# Substitutions in a minibinder against a metal-sensitive transcriptional regulator

The target was a metal-sensitive transcriptional regulator from a Hydrogenedentes bacterium, possibly just one domain of the protein. Its site was a mostly helical surface rich in leucine and phenylalanine, bordered by arginines, glutamines and a short loop.

Target sequence: MKEKEKKTKVIERLNRIEGQIRGLRLMIEKERPCFDILKQVSAVRGALRSLGQVILQEHLNECLISFDKDEVKIKEFKDNLVQLFSKICSSE

The starting binder, 92 residues long: SKKKREKLKKKIKNYFFILGQLNIMAQAIKKVFKKVGKKEKAKKAEKLAKQVEETIEDVKKNIKGDEEEKLKQVKKAYKKVKKLIEKLIGLL

Structure prediction before any mutation:
Amino acid sequence: MKEKEKKTKVIERLNRIEGQIRGLRLMIEKERPCFDILKQVSAVRGALRSLGQVILQEHLNECLISFDKDEVKIKEFKDNLVQLFSKICSSE
Amino acid sequence: SKKKREKLKKKIKNYFFILGQLNIMAQAIKKVFKKVGKKEKAKKAEKLAKQVEETIEDVKKNIKGDEEEKLKQVKKAYKKVKKLIEKLIGLL
Repeated sequence: MKEKEKKTKVIERLNRIEGQIRGLRLMIEKERPCFDILKQVSAVRGALRSLGQVILQEHLNECLISFDKDEVKIKEFKDNLVQLFSKICSSE
Repeated sequence: SKKKREKLKKKIKNYFFILGQLNIMAQAIKKVFKKVGKKEKAKKAEKLAKQVEETIEDVKKNIKGDEEEKLKQVKKAYKKVKKLIEKLIGLL
């Protein structure tokens, strides 16, 4: 899958989430039952979680595509991994 | 209490999410060594990445008990996976 196609898929997922958020706002404006609103909130959280995993996978794949035996690019990859690792672990 | 149990359930779900992200990272590091062709480091990375996968699979398969017991089990898996990722990054 080409890099541009992967970015398009991320944007498509984000557009769907945007629509889910607009739907959530409408549910609140129409005073839908609290349980229905909370179920939709949970669905949006799940969609954002899934989007985050896709973004992580795409970022690491982009690093791999541009990766070669150049020691400078290996160091850049390592530095990016350390920063990402720190961010993931701080969310515990 | 019901409030405490729900808080523990959220923590357990968060640890499983973090474990998923760490597994993605482990697989990416393994692919780097396959691309660079360094046999000894590639074998080490393969072994470490497999241990990450096995640790996550084992906790998913064997997790039991109330929410407090489940939290202890997933936190133990997280600590082990975290150390494995540190070793993988250190190979770079």

The binder faced this site with helices 1 and 3. All structures and binding changes here were computed predictions, not measurements. In each round, a script made substitutions in the best design so far, which I call the template.

## The ends and flanks of the binder's helices

Round 1 was K2E, which left predicted affinity about where it was. Neither lysine nor glutamate held a steady contact from this spot at the start of helix 1, which probably explains why reversing the charge mattered so little. Binder I24 lost its contact with target L56, and the starting design remained the template.

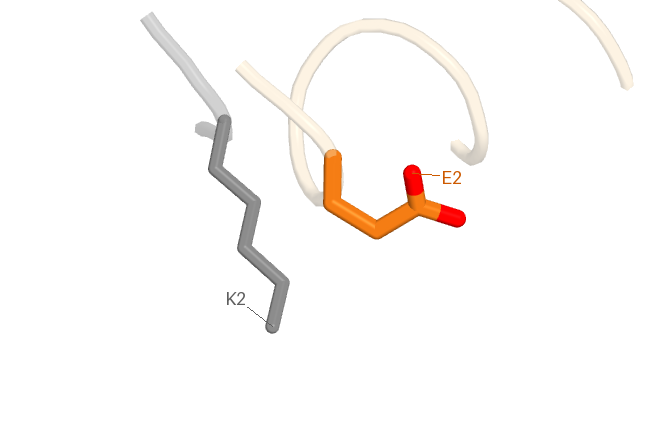
K2E, with no target residue near enough to draw; close-ups show the old side chain in gray, the new one in orange and target residues in blue. Throughout, dashed lines are the polar contacts of just the one model drawn; some don't hold up in repeat predictions, and the text doesn't count them.

With F17M+I89K in round 2, predicted binding weakened. Binder F17 had rested against target R49 and Q53, and binder I89 against target K78 and F85, but the variant could not be placed reliably. Losing the ring or putting a positive charge near the target's lysine could each have been responsible.

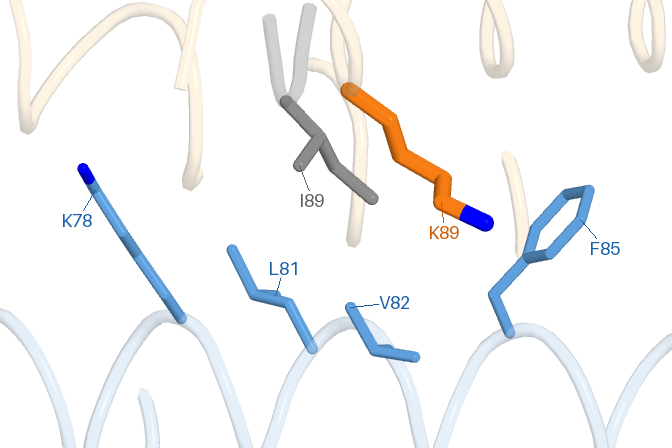
I89K beside target K78, L81, V82 and F85.

When K82L+L92A was applied in round 3, the modelled association weakened sharply. Binder K82 had lain along target F85 and C89, while the binder's last residue, L92, had met target F77 and K78. No dependable pose emerged. Both replacements were shorter and may have lost their reach, though their effects were not separated.

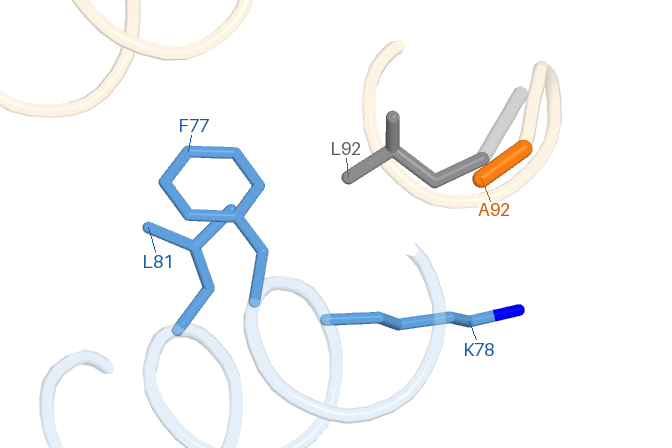
L92A, overlaid on the earlier design's pose, with target F77, K78 and L81.

Round 4 brought K13R+Y78F and no real difference in predicted complex formation. Either residue at binder position 13 only grazed target R49. On helix 3, F78 kept the tyrosine's contact with target C89 but lost the one with target E92, suggesting that the hydroxyl was dispensable. The template stayed unchanged.

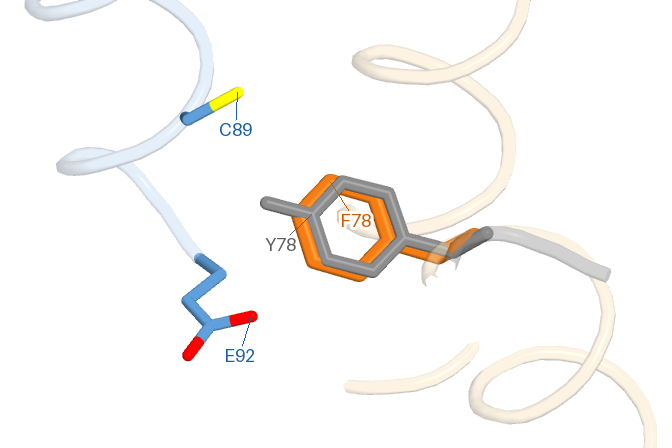
Y78F next to target C89 and E92.

The computed grip of round 5's N14D+K35E variant loosened greatly. Binder N14 had hydrogen-bonded to the backbone of target S91, and binder K35 to that of target L64 while also touching target F67. The variant had no trustworthy pose. Carboxylates cannot donate hydrogen bonds to backbone carbonyls, so either substitution might have removed an anchor.

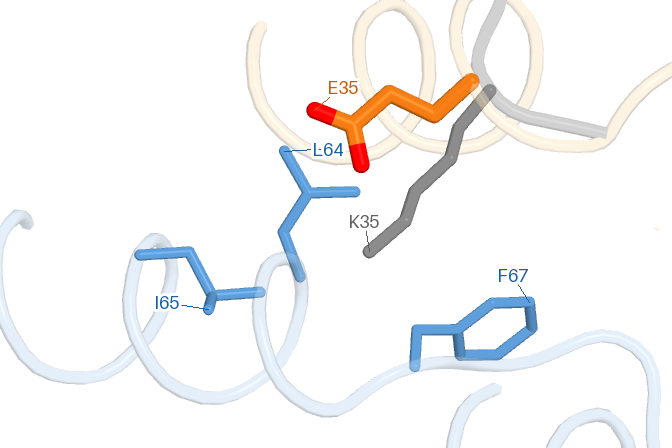
K35E near target L64, I65 and F67.

## The target's arginine patch and the loop around F67

According to the structural model, K10E+V32F increased binding in round 6. Binder K10 had no steady partner, whereas E10 formed a salt bridge with target R45. Binder V32 had touched target L64, F67 and F77; the larger F32 met F67, I74 and F77. Charge pairing, aromatic packing or both apparently outweighed the contacts lost between binder I89 and target K78 and between binder L92 and target F77. This variant became the template.

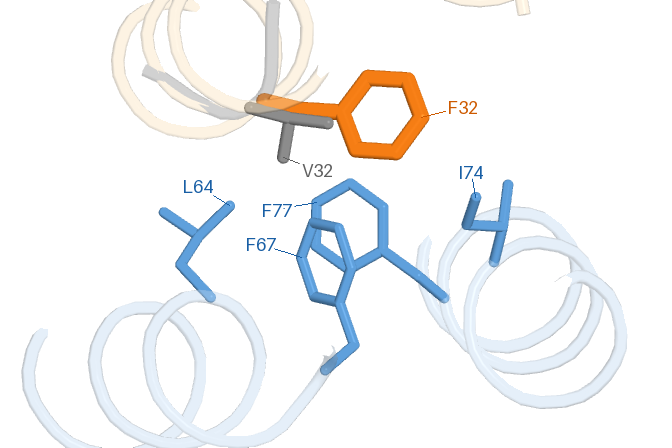
V32F among target L64, F67, I74 and F77.

Round 7, N14D+E86S, left predicted affinity essentially as it was and was not kept. Binder D14 traded the backbone bond to target S91 for salt bridges with target R45 and R49, while binder S86 retained little of the glutamate's contact with target F85. Binder K13 gained a hydrogen bond to target S42, but binder Y15 and I18 let go of target E92, so gains and losses may have cancelled. This tolerance of D14 cast suspicion on K35E in round 5, although the templates differed.

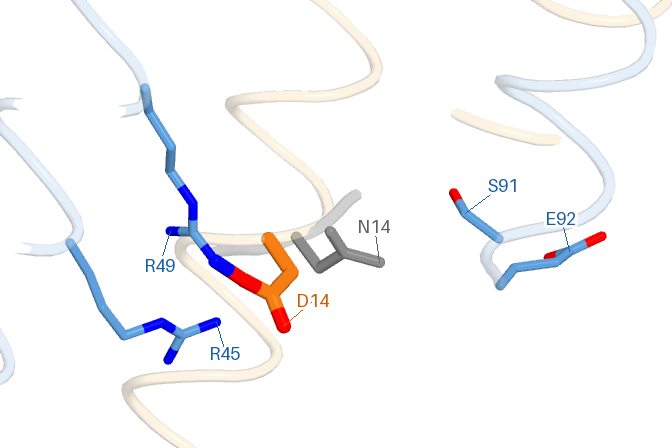
N14D with target R45, R49, S91 and E92.

With F17Y alone in round 8, predicted binding improved. The tyrosine kept the ring's contacts with target R49 and Q53 and added a hydrogen bond to Q53 involving backbone atoms. A more polar aromatic plausibly suited this polar border. Binder K35 lost a bond to the backbone of target F67, but Y17 was carried forward.

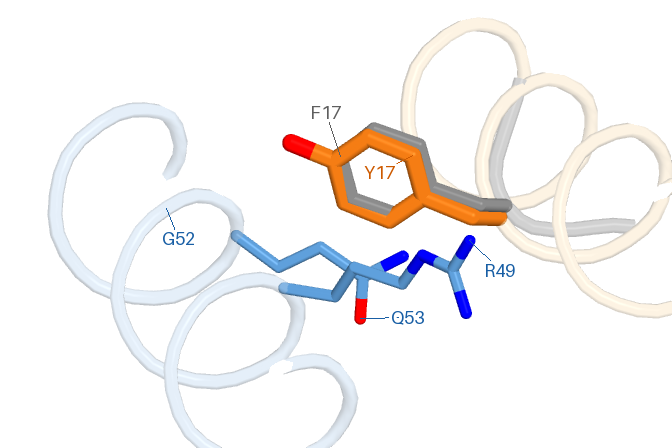
F17Y against target R49, G52 and Q53.

When E10K+N14R was applied in round 9, the expected hold on the target weakened severely. Binder E10 had by now paired with target R45 and R49, and lysine found no lasting contact in its place. Binder R14 preserved the backbone bond to target S91 and also leaned on that residue. The likeliest explanation was the loss of salt bridges, together with extra positive charge near the arginines.

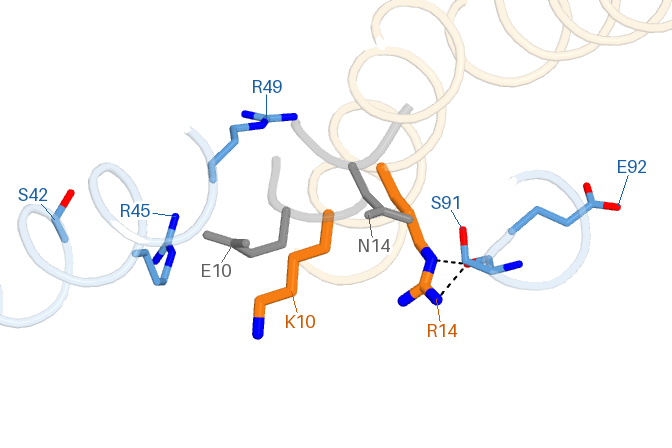
N14R and E10K with target S42, R45, R49, S91 and E92.

For M25L+V36I in round 10, the predicted consequence was a gain in complex formation. Binder L25 kept methionine's contacts with target L81 and F85 but not I88, and binder I36 sat against target F67 as valine had. Elsewhere, binder F32 reached target K78, binder I89 reached target V82, and binder K35 gained a backbone hydrogen bond with target K69, while binder I29 eased away from target L81. The substituted residues' own contacts did not explain the gain, so a subtle reseating may have. Both substitutions entered the template.

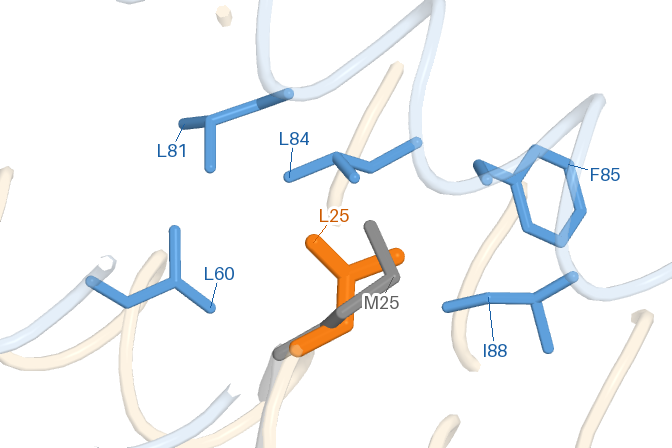
M25L surrounded by target L60, L81, L84, F85 and I88.

## The face around target F85 and its borders

The modelled grip of the I29T+K82V variant loosened drastically in round 11, leaving no reliable pose. Binder I29 had only brushed target L81, whereas binder K82 had covered target F85 and C89. As in round 3, shortening residue 82 accompanied a large loss, but again a second substitution could have contributed.

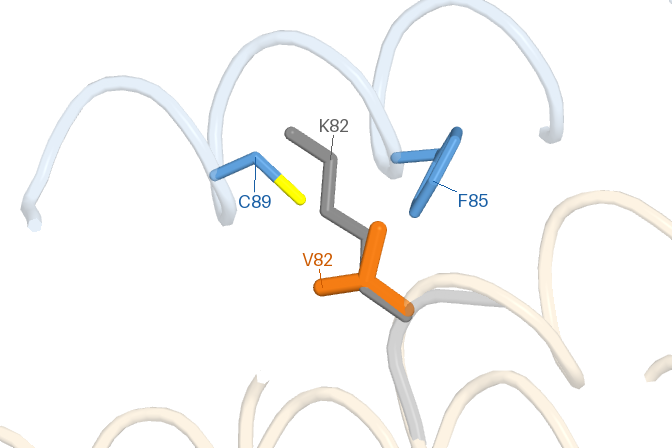
K82V, overlaid on the earlier design's pose, with target F85 and C89.

According to the model, E10K+G20E greatly decreased binding in round 12, and the binder's placement became uncertain. The first substitution removed the partner of target R45 and R49. The second put a charged side chain where glycine had just skimmed target Q53. Crowding there was possible, but E10K was the factor shared with round 9.

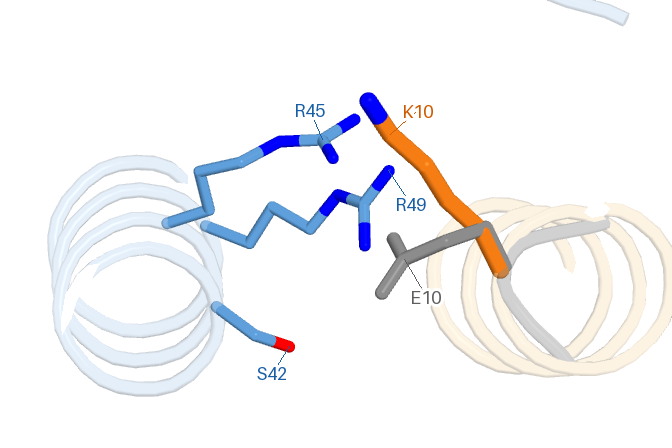
E10K, overlaid on the earlier design's pose, with target S42, R45 and R49.

Round 13, Y78K, cut predicted affinity by a wide margin. Binder Y78 had rested on target E92, and the lysine variant gave no convincing complex despite that nearby acid. Since phenylalanine had been tolerated in round 4, the ring probably mattered, either for interface packing or for supporting the binder's fold.

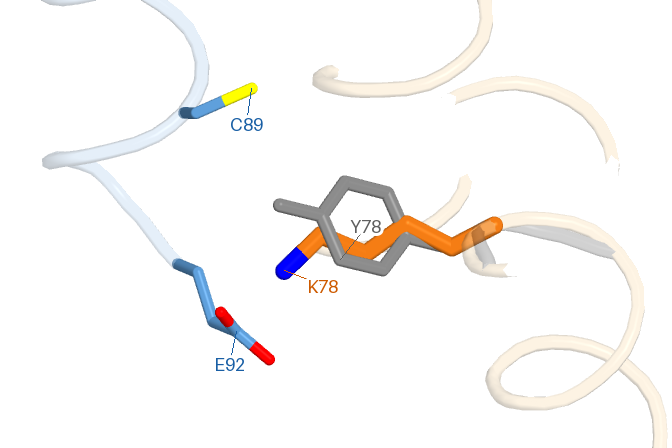
Y78K, overlaid on the earlier design's pose, with target C89 and E92.

With F16H+L22D in round 14, predicted binding fell steeply and no pose could be trusted. Binder F16 had no regular contact with the target, while binder L22 had nestled against target F85 and I88. Burying aspartate against such nonpolar side chains is costly, which made L22D the likelier cause.

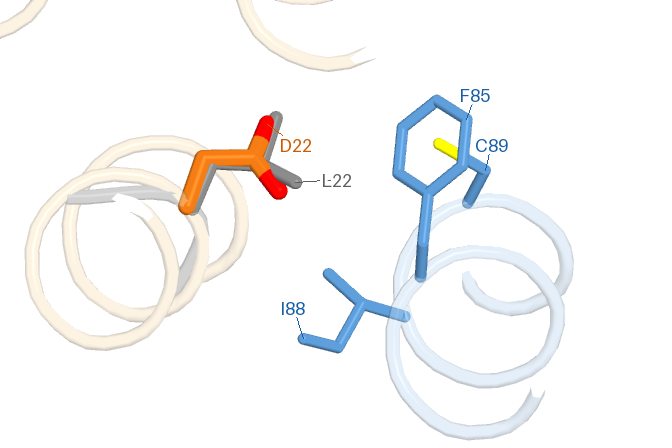
L22D, overlaid on the earlier design's pose, with target F85, I88 and C89.

When L25T was applied in round 15, the computed association became far weaker. Leucine had fitted against target L81 and F85, and the threonine variant could not be positioned with confidence. Methionine and leucine had both served here, so threonine was probably too short and too polar.

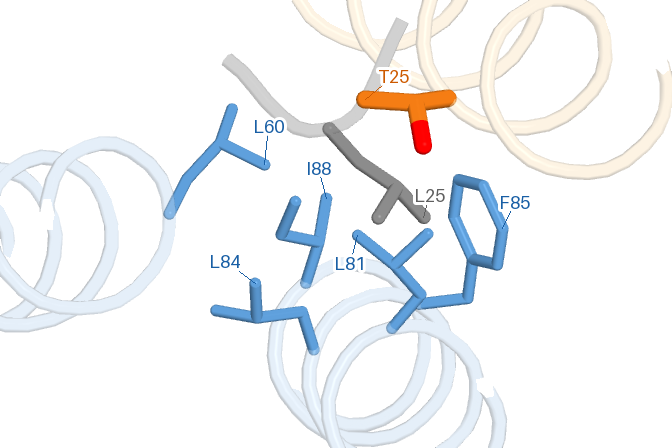
L25T with target L60, L81, L84, F85 and I88.

Round 16 introduced K13A+Q21L, with a predicted gain in complex formation. Binder A13 gave up lysine's hydrogen bond to target S42 and merely grazed target R49. Binder L21 kept glutamine's contacts with target L56 and I88 and added Q53. Matching leucine to those nonpolar neighbours seemed the more plausible benefit, although neither substitution was tested alone. The pair joined the template.

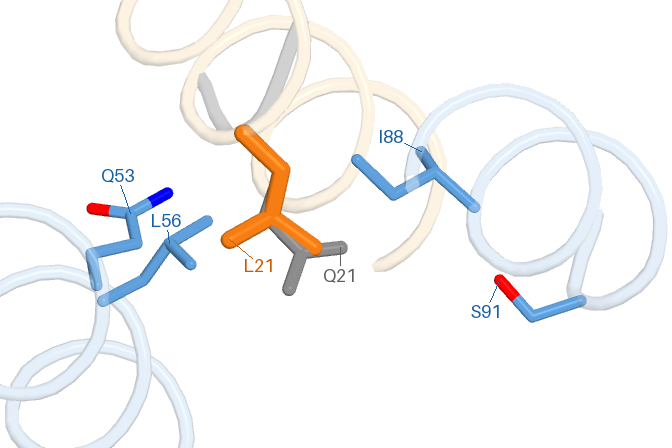
Q21L among target Q53, L56, I88 and S91.

The predicted grip of the K2E+I89L variant neither tightened nor loosened appreciably in round 17. Binder L89 added target L81 to isoleucine's contacts with V82 and F85, and binder I29 regained target L81. Meanwhile, binder E2 lost the contact that K2 had acquired with target F35, and binder E10 lost a hydrogen bond to target S42. These changes may have balanced, and the template was retained.

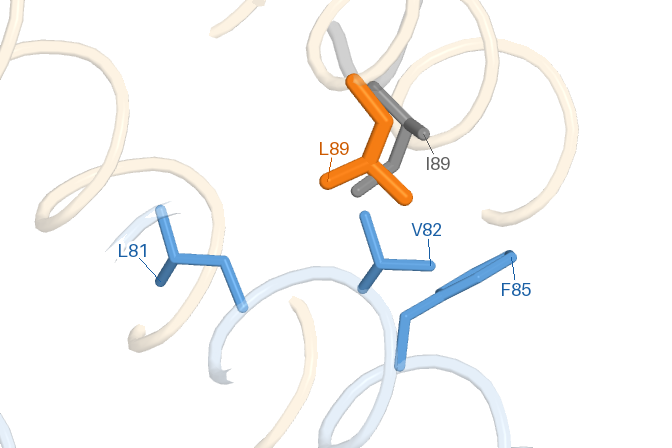
I89L beside target L81, V82 and F85.

According to the model, L25E+I29S strongly decreased binding in round 18, with no credible pose. Binder L25 had contacted target L81 and F85, and binder I29 had lightly touched target L81. As with L25T, a polar residue at position 25 probably suited this greasy surface poorly, and the serine may have added to the loss.

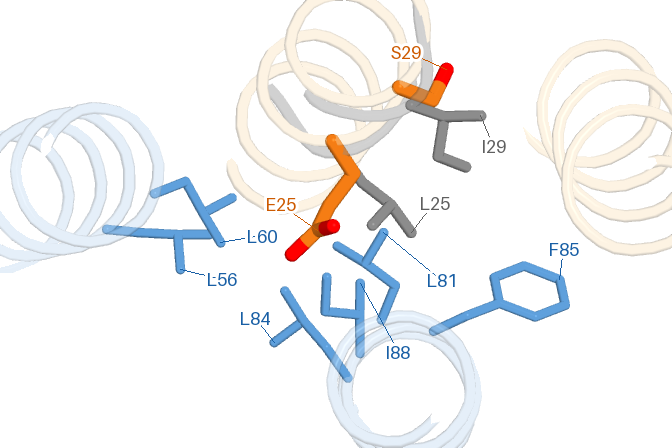
L25E and I29S, overlaid on the earlier design's pose, with target L56, L60, L81, L84, F85 and I88.

## The interface as a whole

The best design was the round 16 template, carrying K10E+K13A+F17Y+Q21L+M25L+V32F+V36I. Its predicted binding was far better than the starting design's, and its interface was modelled with confidence.

Final sequence: SKKKREKLKEKIANYFYILGLLNILAQAIKKFFKKIGKKEKAKKAEKLAKQVEETIEDVKKNIKGDEEEKLKQVKKAYKKVKKLIEKLIGLL

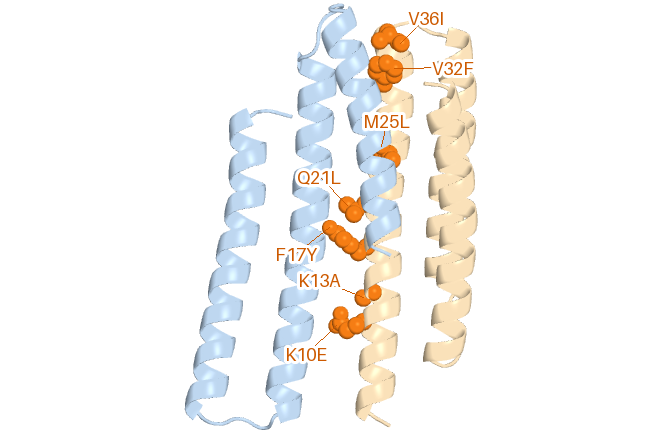
The final complex, with the target in pale blue, the binder in pale orange and side chains that differ from the start as orange spheres.

The predictions favored a nonpolar stripe along binder helix 1. Leucines at 21, 22 and 25 covered target L56, L81, F85 and I88, while binder F32 and I36 met the region around target F67. At the polar border, they favored glutamate at binder position 10, facing target R45 and R49, and tyrosine at 17, against target R49 and Q53. Only the tyrosine's benefit was isolated by a single substitution.

The favored design also kept binder K35 bonded to the target's backbone, an aromatic ring at 78, a long side chain at 82, and isoleucine at 89, where leucine appeared comparable. The predictions argued against polar or charged residues at binder positions 22, 25 and 89, added positive charge near the target's arginines, and loss of the ring at 78. On less direct evidence, they also disfavored an acid at 35 and shorter side chains at 82 and 92.